Designing an antibody Fv against the RimM PRC barrel domain

The target was the PRC barrel domain of ribosome maturation factor RimM from Halalkalibacterium halodurans.

Target sequence: EGEFFYHEIIGCSVVTIAGEELGKVKEILSPGANDVWVVQCRRGGKDLLIPYIEQVVKQVDLEKQQITIEPMEGL

Starting Fv, numbered sequentially along each chain: VH: QVQLQESGPGLVKPSQTLSLTCSFSGFSLTDHRVAVGWIRQPSGKGLEWLAHIDHDDDKAYNPSLKSRLTISKDTSKNQVSLKITSVTAADTAVYFCARIHDLLRMIEDWGQGTLVTVSS VL: DIQMTQSTSSLSASVGDRVTITCRASQDVGMFLSWYQQKPGKAVKLLIYYTNLHGSGVPSRFSGSGSGTDYTLTISSLQQEDFATYFCLQGEDYPLTFGQGTKLEIK

Co-folded model of the target and the binder:
Amino acid sequence: EGEFFYHEIIGCSVVTIAGEELGKVKEILSPGANDVWVVQCRRGGKDLLIPYIEQVVKQVDLEKQQITIEPMEGL
Amino acid sequence: QVQLQESGPGLVKPSQTLSLTCSFSGFSLTDHRVAVGWIRQPSGKGLEWLAHIDHDDDKAYNPSLKSRLTISKDTSKNQVSLKITSVTAADTAVYFCARIHDLLRMIEDWGQGTLVTVSS
Amino acid sequence: DIQMTQSTSSLSASVGDRVTITCRASQDVGMFLSWYQQKPGKAVKLLIYYTNLHGSGVPSRFSGSGSGTDYTLTISSLQQEDFATYFCLQGEDYPLTFGQGTKLEIK
Repeated sequence: EGEFFYHEIIGCSVVTIAGEELGKVKEILSPGANDVWVVQCRRGGKDLLIPYIEQVVKQVDLEKQQITIEPMEGL
Repeated sequence: QVQLQESGPGLVKPSQTLSLTCSFSGFSLTDHRVAVGWIRQPSGKGLEWLAHIDHDDDKAYNPSLKSRLTISKDTSKNQVSLKITSVTAADTAVYFCARIHDLLRMIEDWGQGTLVTVSS
Repeated sequence: DIQMTQSTSSLSASVGDRVTITCRASQDVGMFLSWYQQKPGKAVKLLIYYTNLHGSGVPSRFSGSGSGTDYTLTISSLQQEDFATYFCLQGEDYPLTFGQGTKLEIK
């Protein structure tokens, strides 16, 4: 529970808890104790780097290929 | 197990070129988001990032030193080298090799460091 | 260049204390803030990356926080092995720049 294969997460849409669609996961970074998910933003611009921690990632729905996040201050 | 080891001359005379080599094991420059680079610490002073290089030969240099720095790699030997031209006493420092994450831009692993003294 | 300031160069504490070390950036560095531990005779160790994520094998008593220009490293219950010098590093923009360090000493 809470463990995913990388191919299951890459390509998922990322939305906020308020319903804003941010982009799609294009890459996963694993440099330490926590993974960081790289989101290619829908409107372009800088990639968004999402830490995979409970405070940020609220839901992963593999059936819909959708990830729901609550952004932290500083994101 | 990640290890980085610096090799350098110990003593260099002013105006000469300082050459450093980092030999590393436990990872490759071809690993995901890896760069290898150099940080120095003069005695009693803070840390200064100098340069790093990735497997695509993308290089970043500290602009305050850029005209004097050359970084290069040998991916098959797991080696990265740094040259600093026209050294002065201000270049006396401990030189660290480092594994750097090129997207998060932080230092994952450090070598033990090697002291280089610039003296007549 | 982004300047990183650790206003306290030296801090005295006892085993068991809660310790907070601060780092201030000259401009917004977002989440690109990391913390390192340096002890004489040992390799420098990554503690915290991306503001609050732990490096490999880092004890849970270490935590990072902050945003914008103000960042902290907290040690919740100081241990004997935690006496060391601590540095921050910003990775938002090149050149990568370090704070000058805070030395944590036995009281």

All structures and binding outcomes here were computed, and none was measured in an experiment.

The first mutant combined VH Leu104 to Asn with VL Tyr49 to Ile. Leu104, in CDR-H3, lay against target Leu29, Pro31 and Leu49. Tyr49, a framework residue, rested on target Pro31 and Gly32 and hydrogen bonded to the backbone of Gly32 and Asn34. The pair was predicted to diminish binding sharply, and no reliable bound arrangement emerged. Asn brings a polar amide to a greasy patch and Ile cannot make tyrosine's side-chain hydrogen bonds, so either could have been responsible.

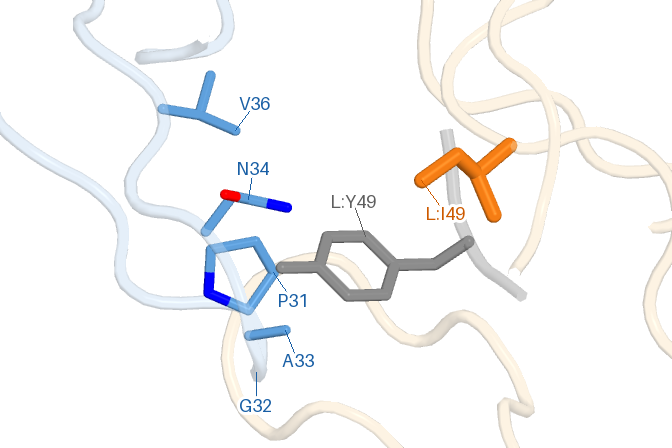
VL Tyr49 to Ile near target Pro31, Gly32 and Asn34, with the old side chain gray, the new one orange and target residues blue. These views use one predicted model apiece and draw its polar contacts as dashes; the text follows the consensus of the predictions, so the two can differ.

Next came VL Leu53 to His, in CDR-L2, where the leucine sat against target Asn34 and Pro51. This was computed to be strongly unfavorable. The complex was too uncertain to read contacts from, but a flat, polar imidazole probably suits the proline ring less well than a branched hydrocarbon does.

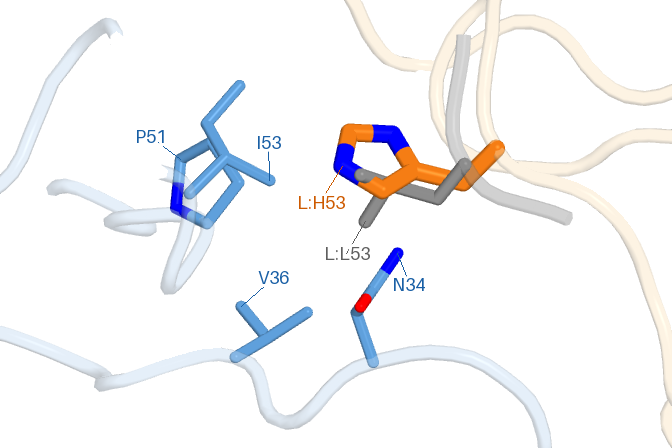
VL Leu53 to His beside target Asn34 and Pro51.

VH Arg33 to Asn was tried together with VH His101 to Met. Arg33, in CDR-H1, formed a salt bridge with target Glu27, and His101, in CDR-H3, leaned on target Leu29. The mutant was predicted to diminish binding. Asn33 hydrogen bonded to Glu27 and touched Leu29, while Met101 only grazed target Pro31. VH Leu104 and Glu108 gained contacts with target Val36 and Pro31, respectively, but VL Tyr49 lost its hold on target Gly32. That rearrangement may have cost more than it returned, though the replacements could not be judged separately.

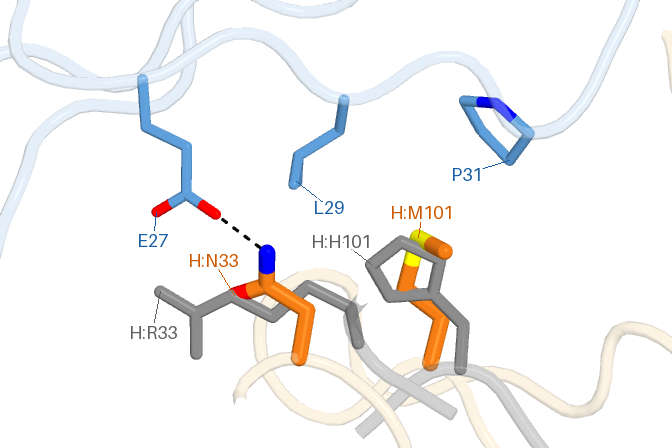
VH Arg33 to Asn and VH His101 to Met with target Glu27, Leu29 and Pro31.

Another mutant paired VH Leu104 to Val with VL Leu53 to Met, changing the leucines that covered target Leu29, Pro31 and Leu49 and target Asn34 and Pro51, respectively. A large loss of binding was predicted, with no dependable placement of the Fv. Both new residues were hydrophobic, which suggests that shape also mattered at one site or both: Val is shorter than Leu, and Met is unbranched and more flexible.

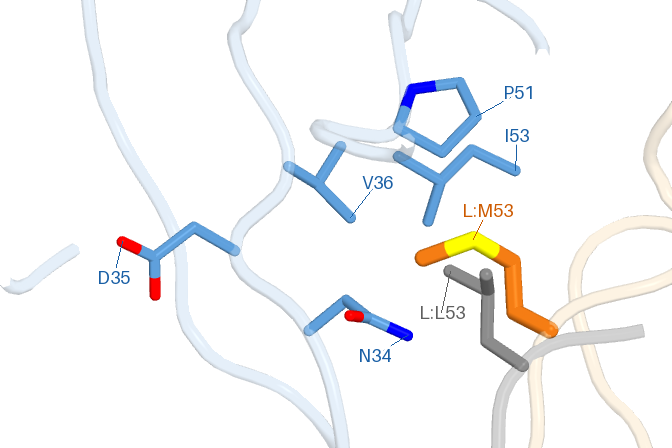
VL Leu53 to Met among target Asn34, Val36, Pro51 and Ile53.

VL Asp93 to Ser changed a CDR-L3 residue with no lasting contact with the target. Predicted binding was essentially unchanged, and the starting design remained the incumbent. Ser93 also stayed clear, although VL Met31 picked up target Leu75. The negative charge here apparently mattered little.

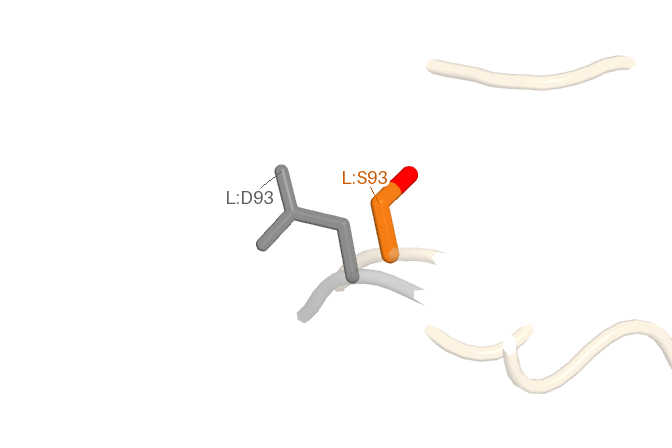
VL Asp93 to Ser, with no target residue close enough to draw.

VL Gly30 to Arg was then combined with VL Tyr50 to Arg. Gly30, in CDR-L1, just brushed target Gly74, while Tyr50, in CDR-L2, lay on target Leu49 and hydrogen bonded to its backbone. The computed effect was very unfavorable, and the model could not settle on a complex. Bulk in place of glycine, or charge against a hydrophobic surface, could account for it.

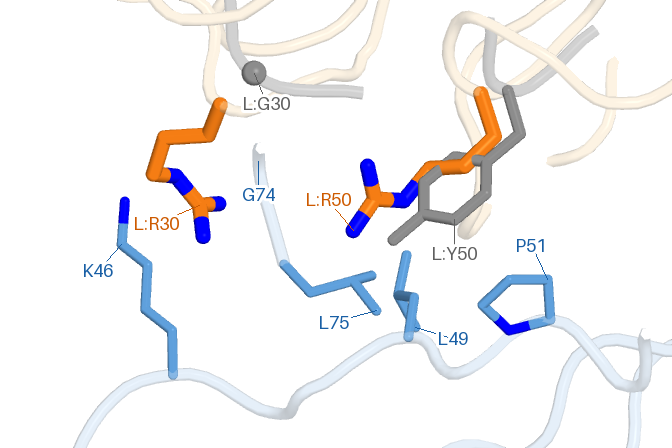
VL Gly30 to Arg and VL Tyr50 to Arg near target Lys46, Leu49, Pro51, Gly74 and Leu75.

In VL Tyr94 to Asp, the original CDR-L3 residue had no persistent target contact. The replacement was computed to be about neutral and was not kept. Asp94 made no steady contact either, while VH Leu104 gained one with target Val36. Tolerance of so drastic a swap suggested that this part of the loop lay outside the interface.

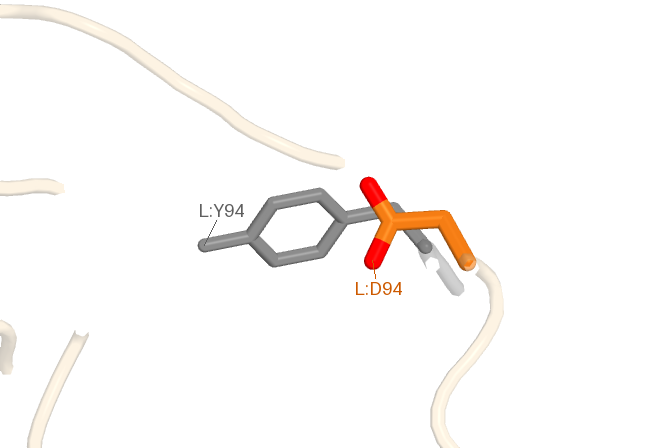
VL Tyr94 to Asp, with no target residue within drawing range.

VH Leu104 to Arg altered, on its own, the side chain covering target Leu29, Pro31 and Leu49. It was predicted to diminish binding severely. No trustworthy complex resulted, plausibly because those nonpolar residues offer nothing to compensate a buried charge. Together with the Asn and Val mutants, this pointed to a need for a hydrophobic side chain of about leucine's size, although only Arg was tested alone.

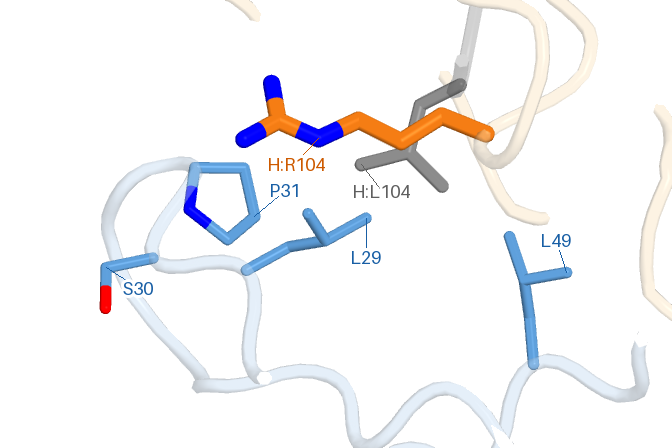
VH Leu104 to Arg facing target Leu29, Pro31 and Leu49.

VL Met31 to Ser shortened a CDR-L1 side chain that rested against target Gly74. The replacement was computed to be unfavorable. Ser31 had no stable contact, and a new hydrogen bond from VL Ser67 to target Glu73 did not make up the difference. Methionine's length and nonpolar surface were probably needed to reach the target's C-terminal stretch.

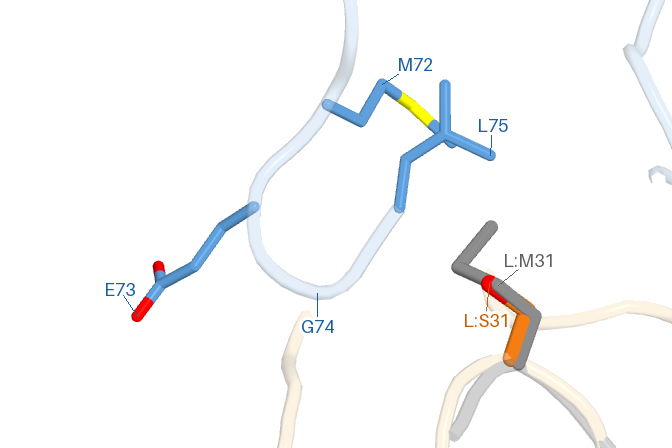
VL Met31 to Ser beside target Met72, Glu73, Gly74 and Leu75.

The next mutant carried VH His32 to Leu and VL Tyr50 to Leu. His32, in CDR-H1, touched and hydrogen bonded to target Glu27, and Tyr50 engaged target Leu49 through packing and a backbone hydrogen bond. Together they were predicted to diminish binding. Leu32 fell out of contact, and Leu50 met target Val36 instead of Leu49. VL Met31 moved from target Gly74 to Leu49 and Leu75, VL Leu53 gained target Ile53, and VL Tyr49 let go of target Gly32. The added hydrophobic contacts seemingly did not repay the lost hydrogen bonds.

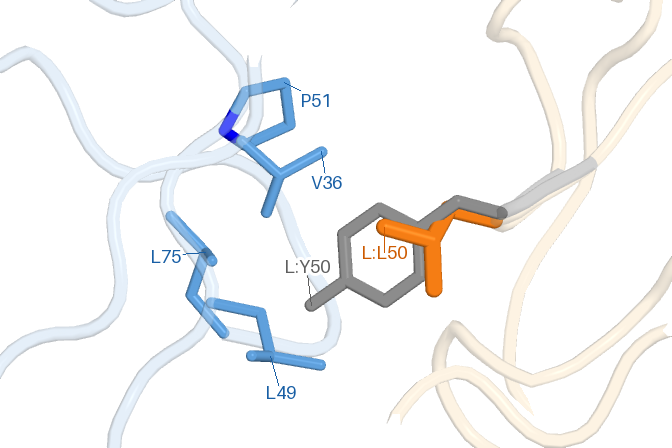
VL Tyr50 to Leu with target Val36, Leu49, Pro51 and Leu75.

VL Tyr50 to Asp came with VL Gly55 to Val, replacing the ring on target Leu49 and a glycine that only skimmed target Ala33. This combination was computed to be highly unfavorable, leaving the bound geometry unresolved. Asp would put a short, charged group by a nonpolar surface, and Val might crowd or strain the binder's loop. Their contributions could not be separated.

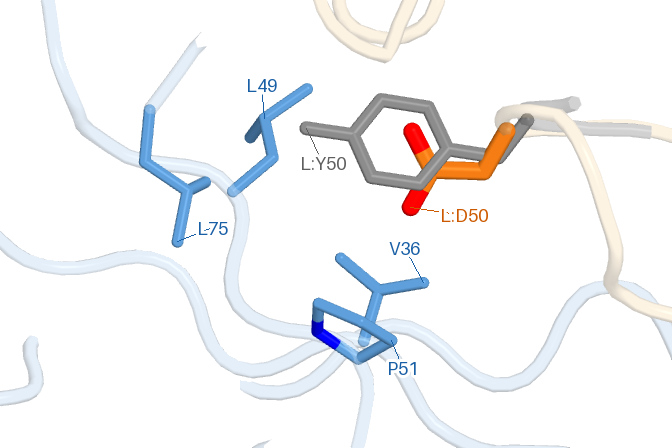
VL Tyr50 to Asp near target Val36, Leu49, Pro51 and Leu75.

VH Asp56 to Asn was paired with VL Asn52 to Pro. Asp56, in CDR-H2, had no regular target contact, and Asn52, in CDR-L2, scarcely reached target Met72. The mutant was predicted to boost binding greatly and became the incumbent, carrying both replacements forward. Pro52 nestled against Met72, VL Met31 gained target Leu75, and Asn56 remained out of contact. Proline may have offered a better nonpolar partner and stiffened the loop holding VL Tyr50 and Leu53. Removing the VH charge could also have helped, since neither replacement was tried alone.

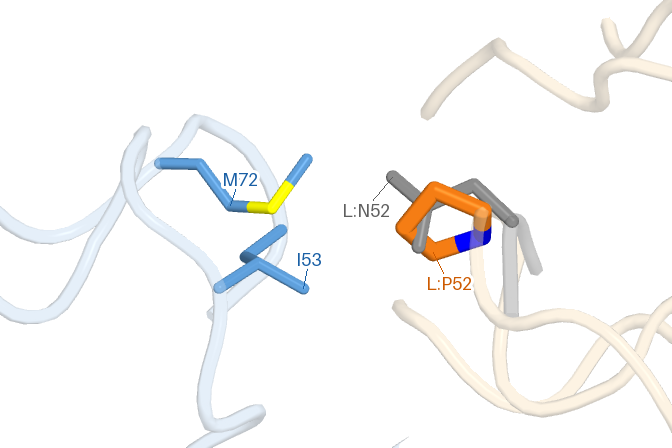
VL Asn52 to Pro near target Ile53 and Met72.

VL Asp93 to Ser was revisited on this new background, where the aspartate still had no steady partner on the target. Computed binding again stayed about level, so Asp93 was retained. The serine formed no lasting contact, consistent with a position away from the interface.

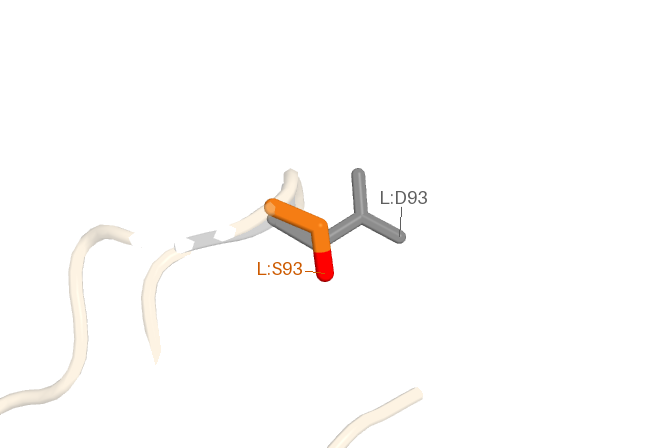
VL Asp93 to Ser, with no target residue near enough to show.

VH Asp54 to Asn neutralized another CDR-H2 residue lacking a sustained target contact. It was computed to be favorable, and this mutant took over as the incumbent. Asn54 did not engage the target either. VH Arg33 traded its salt bridge with target Glu27 for packing against target Leu29, and VH Leu103 lost contact with target Leu49. These changes do not readily explain the gain. Less repulsion from the acidic target is one possibility, though removing VL Asp93 had brought no such benefit.

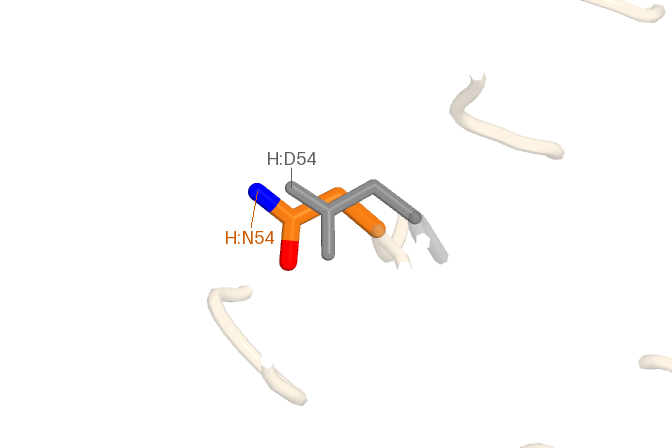
VH Asp54 to Asn, with no target residue close enough to appear.

VL Tyr50 to Asn replaced a ring that now covered target Leu49 and Pro51 and still hydrogen bonded to the Leu49 backbone. Binding was predicted to diminish substantially. Asn50 made no consistent contact, and VL Met31 lost target Gly74, although VH Leu104 regained target Leu49. This single replacement suggested that tyrosine's reach, nonpolar face and hydrogen bonding worked together, which also fit the mutants containing Arg, Leu or Asp here.

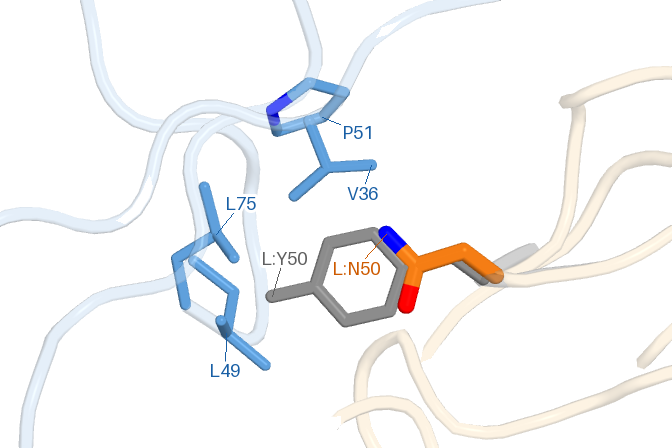
VL Tyr50 to Asn beside target Val36, Leu49, Pro51 and Leu75.

The best design overall carried VH Asp54 to Asn, VH Asp56 to Asn and VL Asn52 to Pro. It was predicted to bind far better than the start, with a confidently modelled interface.

Final sequences: VH: QVQLQESGPGLVKPSQTLSLTCSFSGFSLTDHRVAVGWIRQPSGKGLEWLAHINHNDDKAYNPSLKSRLTISKDTSKNQVSLKITSVTAADTAVYFCARIHDLLRMIEDWGQGTLVTVSS VL: DIQMTQSTSSLSASVGDRVTITCRASQDVGMFLSWYQQKPGKAVKLLIYYTPLHGSGVPSRFSGSGSGTDYTLTISSLQQEDFATYFCLQGEDYPLTFGQGTKLEIK

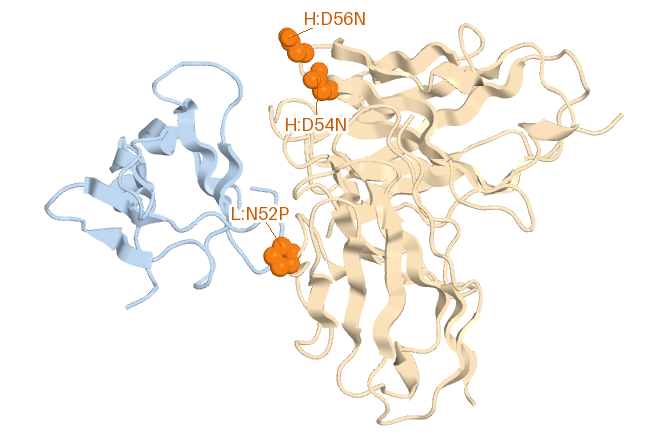
The whole final complex, with the target pale blue, the binder pale orange and side chains that differ from the start shown as orange spheres.

For this target, the predictions favored nonpolar coverage edged with hydrogen bonds. Target Leu29, Pro31 and Val36 were served by a CDR-H3 cluster of VH His101, Leu103, Leu104 and Met106, with leucine preferred at 104. Target Leu49 and Pro51 suited aromatic and branched hydrophobic side chains, supplied by VL Phe32, Tyr50 and Leu53. Target Met72, Gly74 and Leu75 called for a long nonpolar residue such as VL Met31. Hydrogen bonds ran from VL Tyr49, His54 and Tyr50 to the target backbone at Gly32 through Asn34 and at Leu49, from VH His32 to target Glu27, and from VL Ser67 to target Glu73.

The predictions also favored neutral Asn at VH 54 and, as a pair, Asn at VH 56 with Pro at VL 52, although Pro52's contact with target Met72 was not evident in the final model. The salt bridge to target Glu27 appeared dispensable, and the replacements at VL 93 and 94 made little difference. The computed results argued against charged, polar or undersized substitutes at VH 104 and VL 31, 50 and 53, and against giving up backbone hydrogen bonds for hydrophobic contact alone.